An arginine on a helix of the archaeal large ribosomal subunit protein eL20 was the landmark of this binding site. Together with a lysine one turn away, it formed a positive patch beside a hydrophobic stretch, and the starting nanobody lay across both. Every structure and outcome described here was predicted by a model, and none has been tested experimentally.

Target sequence: MLSIYRVSGKFRMGEFIQKFSIEVIAENEDKAKEYTYSILGSKHKVKRYHIWIQDIQKISPDEAEDPRVAFKYKLLTEGQIVQ

Starting nanobody: QVQLQESGGGLVQAGGSLRLSCAASGSISSFFFMDWDRQAPGKQRELVATIINDGRIGYADSVKGRFTISRDNAKNTVYLQMNSLKPEDTAVYYCNAERSPAVVGEYSYWGQGTQVTVSS

The two are predicted to dock like this:
Amino acid sequence: MLSIYRVSGKFRMGEFIQKFSIEVIAENEDKAKEYTYSILGSKHKVKRYHIWIQDIQKISPDEAEDPRVAFKYKLLTEGQIVQ
Amino acid sequence: QVQLQESGGGLVQAGGSLRLSCAASGSISSFFFMDWDRQAPGKQRELVATIINDGRIGYADSVKGRFTISRDNAKNTVYLQMNSLKPEDTAVYYCNAERSPAVVGEYSYWGQGTQVTVSS
């Protein structure tokens, strides 16, 4: 069963620590964490040991701040969608 | 690294049709999502159509029934057939792709965009 997870924390980028907050669609928290590591690692070229997840929340589609996430969640769970 | 290139844009009269193409430098069968987005002047980019690697398709309300997304894995190309075009469809259309079902609302491979102008 897919859910939307809001994952937040910090990562090291060079000399600086940056905060992050992202929304991911995943089957469970463990997958949401794995996707978060993969996305941040790819996006910012940072190693996994320099990414620290501090919070993970399951959120509803109506709470999602990213309209692409909400749209694609509905497509994955409801099939063809309108929005 | 995959590159996407859109083509097929142009000037068309209201009520007309265009077919956009998005050619990929690598295999599109490895992408979980292939999308078309558009951005009109002074507006935010909006998702227009999405196709999942299992064939499921989604459309924005504003284009449902008029636009059709499809893909040809053999040609590594995604298409957007746009029928019954309206002036409000005027925008730069972008193709993008995502390898993972874990959508983060950004980060996919993007093309340069193709201009579609619909005159009344």

Numbering runs sequentially along each chain, without an antibody scheme. At the start, binder Asp35 formed salt bridges with target Arg68 and Lys72, while binder Phe32 and Phe33 rested on target Leu76. Each variant was made from, and compared with, the best design so far, called the parent sequence.

## Variant 1: F33W, P101R, V103M, Y107N

Combining F33W in CDR1 with P101R, V103M and Y107N in CDR3 gave a variant that ranked better and became the parent sequence. Trp33 covered target Lys72 and Leu76 as phenylalanine had, but with a larger ring. Where Pro101 had only grazed the surface, Arg101 formed a salt bridge with target Glu27, hydrogen-bonded to Tyr35 and leaned on Leu76. Met103 reached target Ile39, whereas valine had lacked a steady partner, and Asn107 gave up tyrosine's contact with target Lys43. This variant alone could not apportion the credit.

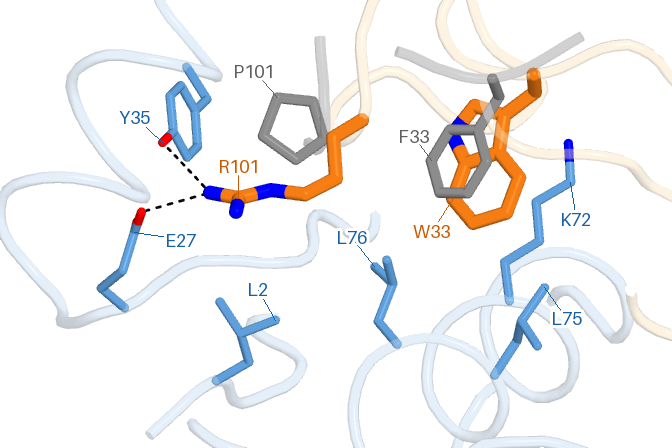
P101R and F33W, with old side chains in gray, new ones in orange, and target residues including Glu27, Tyr35, Lys72 and Leu76 in blue. Each close-up shows one of several predicted models, with close polar atoms joined by dashes; a bond that most other predictions lack is treated as absent in the text.

## Variant 2: W33Q, D35Y, R101W, V104M

With W33Q and D35Y in CDR1 and R101W and V104M in CDR3, the design ranked far worse. It could not be placed reliably on the target. The replaced residues had supplied salt bridges to target Glu27, Arg68 and Lys72 and packing against Val69 and Leu76, so several losses may have added up.

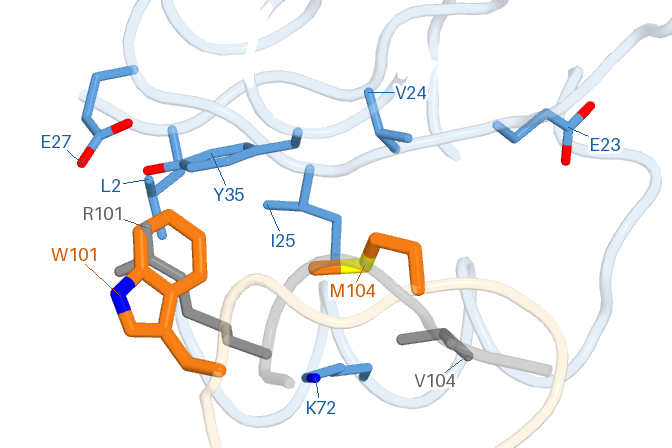
R101W and V104M with target Ile25, Glu27, Tyr35 and Lys72.

## Variant 3: F32H

The CDR1 swap F32H ranked about the same and was not kept. Histidine only brushed target Leu76, and binder Glu98 lost its salt bridges to target Arg68 and Lys72. Another flat ring was apparently an adequate substitute.

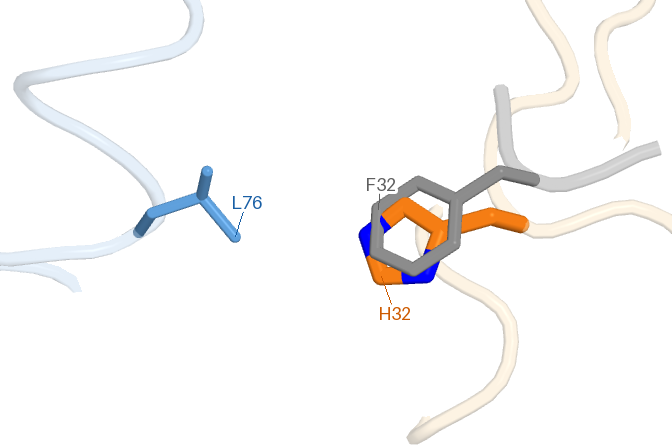
F32H beside target Leu76.

## Variant 4: D35S

D35S, also in CDR1, left the ranking essentially unchanged, so the parent sequence stayed. Serine gave up the salt bridges to target Arg68 and Lys72, suggesting that this charge was dispensable. Other acidic binder residues, such as Asp37, may have sufficed.

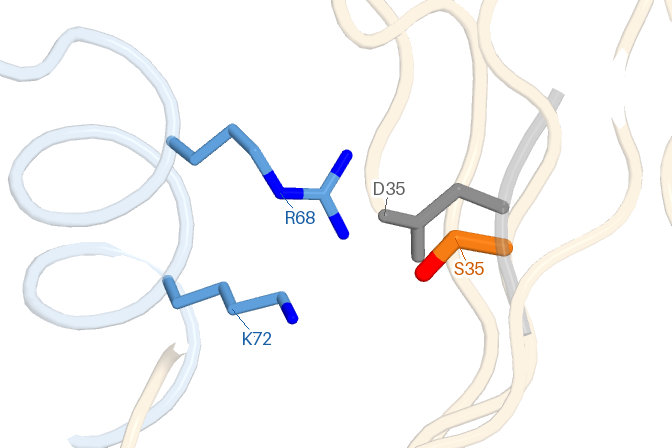
D35S with target Arg68 and Lys72.

## Variant 5: W33G

Removing a CDR1 side chain with W33G made the design rank worse. No dependable binding arrangement emerged, probably because glycine offered nothing to replace the ring lying on target Lys72 and Leu76.

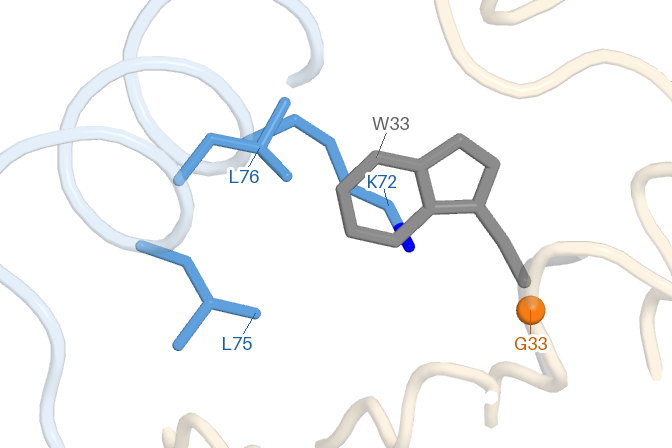
W33G with target Lys72, Leu75 and Leu76.

## Variant 6: F32E

Next door, F32E ranked worse than the parent sequence. The nanobody's placement became uncertain. A carboxylate was plausibly a poor partner for target Leu76, the nonpolar side chain that phenylalanine had covered.

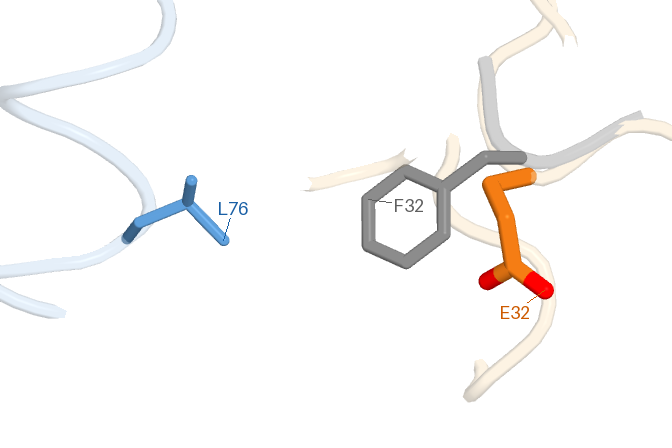
F32E beside target Leu76.

## Variant 7: I52L, R56P, A102I, M103E

A variant carrying I52L and R56P in CDR2 with A102I and M103E in CDR3 ranked worse. Its modelled complex was too uncertain to interpret. Proline could not have reproduced arginine's hydrogen bond to the backbone of target Leu76, and Glu103 put a charge where methionine had met target Ile39, but no single swap could be blamed.

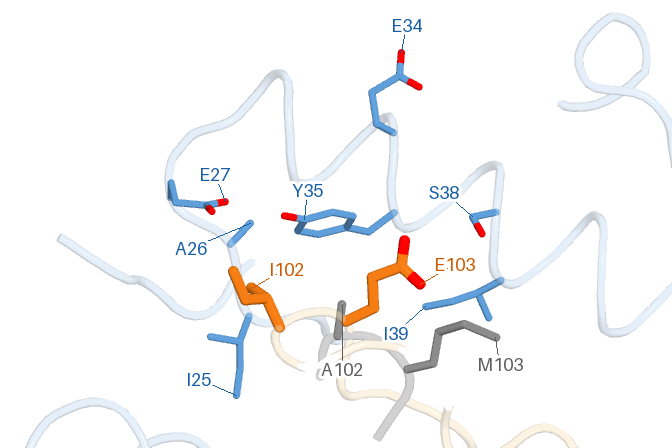
A102I and M103E with target Ile25, Tyr35 and Ile39.

## Variant 8: E106G

E106G in CDR3 ranked level with the parent sequence and was set aside. The salt bridge to target Lys43 disappeared, and glycine merely skimmed Ile39. Ion pairs exposed to water often contribute little, which may have been the case here.

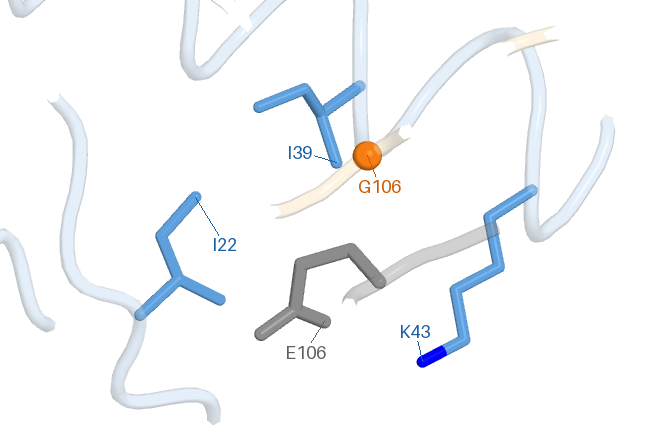
E106G with target Ile22, Ile39 and Lys43.

## Variant 9: R56M

The ranking hardly moved with the CDR2 swap R56M, and arginine stayed. Methionine traded a hydrogen bond to the backbone of target Leu76 for packing against Leu75, while binder Ile52 lost its hold on that same leucine. The gain and losses seemed to cancel.

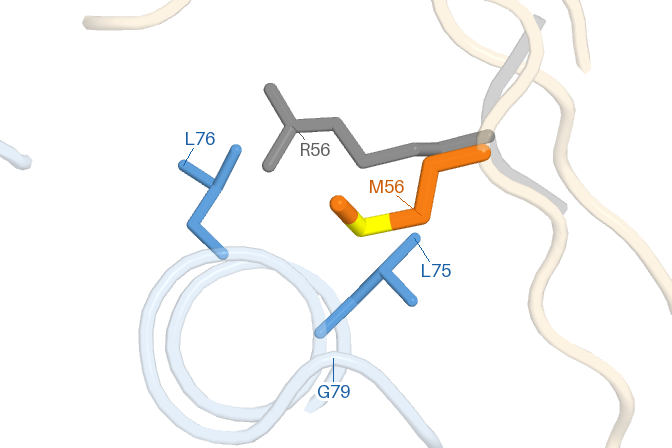
R56M with target Leu75, Leu76 and Gly79.

## Variant 10: G58R

G58R in CDR2 ranked better and was carried forward. Glycine had scarcely reached the target, whereas arginine lay against target Phe71, Lys74 and Leu75. The packing of its long side chain apparently outweighed the cost of bringing a positive charge near that lysine.

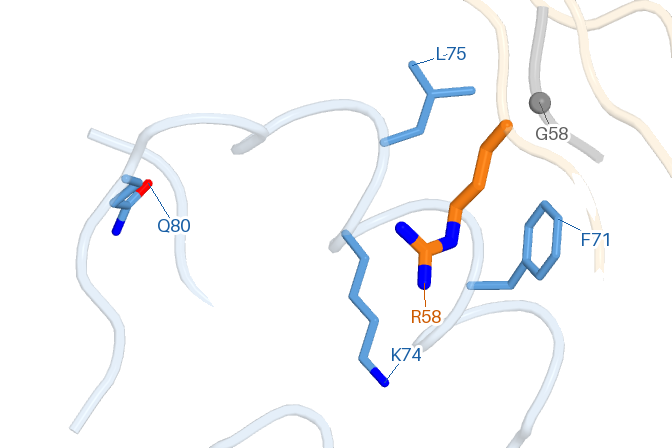
G58R with target Phe71, Lys74, Leu75 and Gln80.

## Variant 11: W33K

Back in CDR1, W33K ranked far worse. No trustworthy complex was predicted. The swap removed a broad ring from target Leu76 and probably placed a positive charge beside target Lys72, adding repulsion to lost packing.

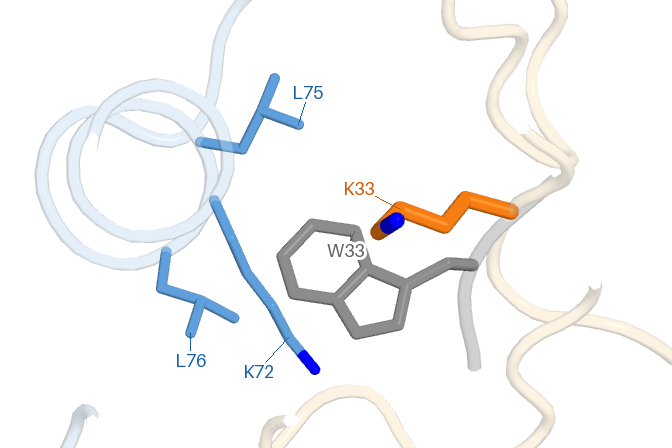
W33K with target Lys72, Leu75 and Leu76.

## Variant 12: F32L

The design ranked worse with F32L in CDR1. Leucine made no lasting contact with the target, and binder Val104 came away from target Arg68 and Lys72. Since histidine had been tolerated while glutamate and leucine were not, ring shape seemed to matter more here than hydrophobicity alone.

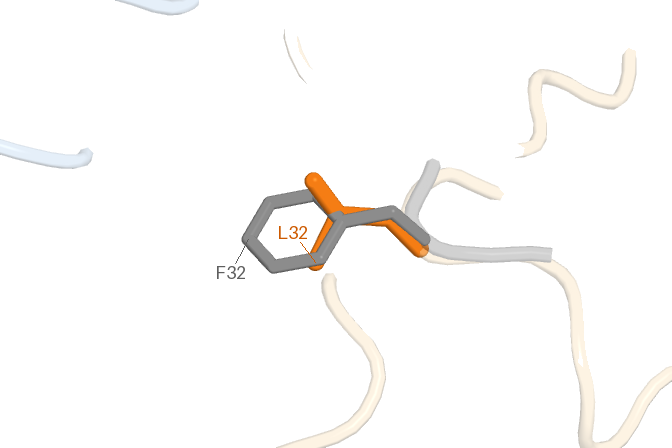
F32L, with the old binder laid onto the new pose and no target residue near enough to draw.

## Variant 13: V104I

V104I in CDR3 ranked on a par with the parent sequence and was not adopted. Isoleucine retained valine's contacts with target Arg68, Val69 and Lys72 and added Ile25, while binder Arg58 gained a salt bridge to target Glu78. These additions brought no clear benefit, for reasons the contacts did not reveal.

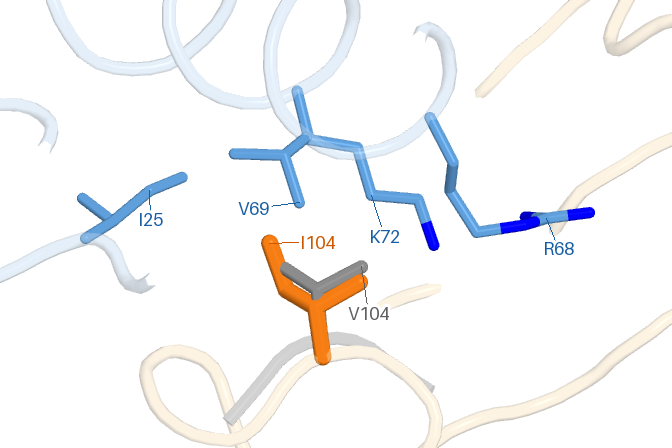
V104I with target Ile25, Arg68, Val69 and Lys72.

## Variant 14: A102L

Enlarging a CDR3 side chain with A102L produced a variant that ranked better and took over as the parent sequence. Alanine had touched only target Tyr35, but leucine also reached Leu2 and Ile25. Filling this hydrophobic patch probably more than repaid the accompanying loss of the salt bridge between binder Arg101 and target Glu27.

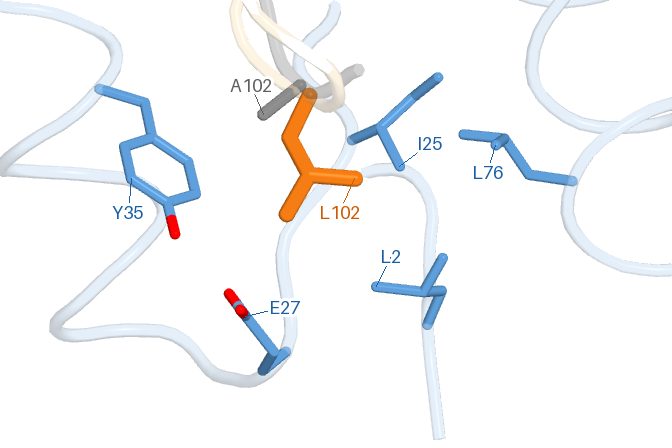
A102L with target Leu2, Ile25, Glu27 and Tyr35.

## Variant 15: V104I alongside Leu102

Tried on the new parent sequence, V104I ranked better and was kept. Isoleucine stayed against target Arg68 and Lys72 but lacked valine's contact with Val69, and binder Glu98 lost its bridge to target Arg68, so the contacts did not explain the gain. The swap's value apparently depended on the nearby binder Leu102.

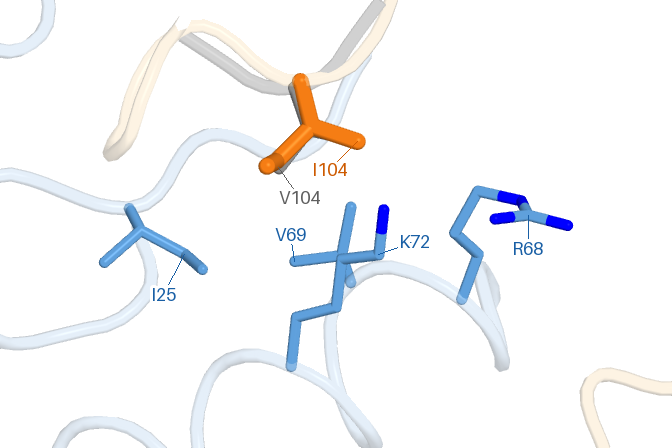
V104I among target Ile25, Arg68, Val69 and Lys72.

## Variant 16: W33F, R58L, R101E, L102A

Together, W33F, R58L, R101E and L102A, spread over all three CDRs, ranked far worse. Phe33 and Leu58 retained their predecessors' packing partners, and position 101 remained marginal to the interface. Ala102, however, no longer reached target Leu2 and Ile25. Undoing that earlier gain likely contributed, although the other swaps may have shared the blame.

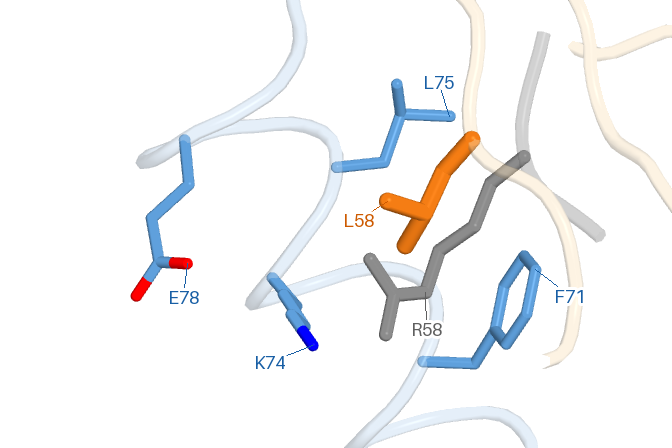
R58L with target Phe71, Lys74, Leu75 and Glu78.

## Variant 17: D35E

Lengthening the CDR1 acid with D35E made the variant rank worse. Glutamate preserved the salt bridges to target Arg68 and Lys72, while binder Thr50 shifted from target Phe71 to Leu75. Given that serine had been tolerated, a short side chain may have mattered more than charge.

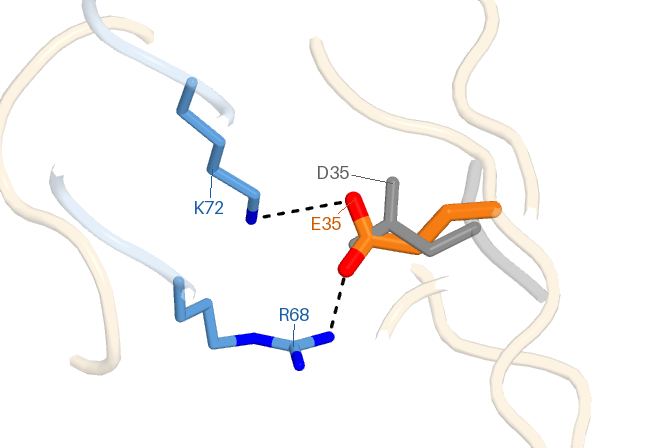
D35E with target Arg68 and Lys72.

## Variant 18: W33F

On its own, the CDR1 reversal W33F ranked worse, so tryptophan remained. Phenylalanine still met target Lys72 and Leu76 and even added Leu75, while the contacts of binder Thr50, Ile52 and Arg56 rearranged. This isolated a benefit of tryptophan, perhaps because its larger ring fitted the helix surface more fully.

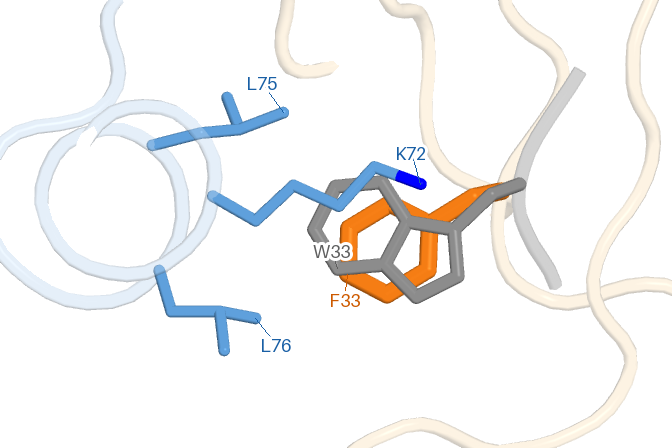
W33F with target Lys72, Leu75 and Leu76.

## The resulting design

Variant 15 was the best overall and ranked far better than the starting nanobody, with a confidently predicted interface. It carried F33W, G58R, P101R, A102L, V103M, V104I and Y107N.

Final sequence: QVQLQESGGGLVQAGGSLRLSCAASGSISSFFWMDWDRQAPGKQRELVATIINDGRIRYADSVKGRFTISRDNAKNTVYLQMNSLKPEDTAVYYCNAERSRLMIGENSYWGQGTQVTVSS

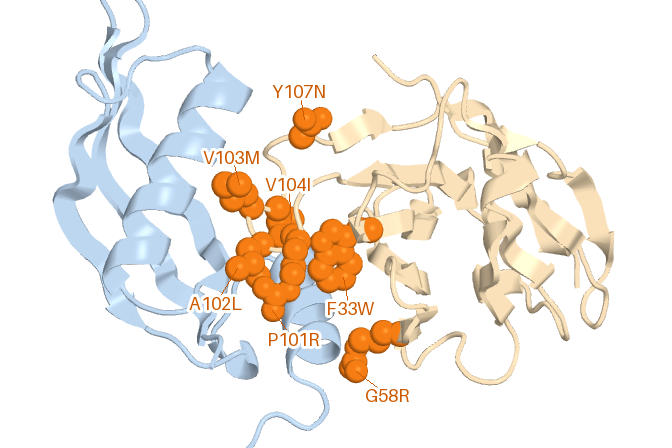
The whole final complex, with the target in pale blue, the binder in pale orange and side chains that differ from the start as orange spheres.

The predictions favored broad packing along the target helix from Arg68 to Leu76. On the binder, that meant tryptophan at 33, an aromatic ring at 32 and a long side chain such as arginine at 58. In CDR3 they favored leucine at 102 against target Leu2, Ile25 and Tyr35 and, once it was present, isoleucine at 104. Binder Met103 covered target Tyr35 and Ile39, though its contribution was never isolated.

Binder Asp35, Asp37 and Glu98 complemented target Arg68 and Lys72, yet individual salt bridges were often expendable, and position 35 seemed chiefly to need a short side chain. The predictions argued against shrinking or charging binder position 33, removing the ring at 32 and lengthening the acid at 35.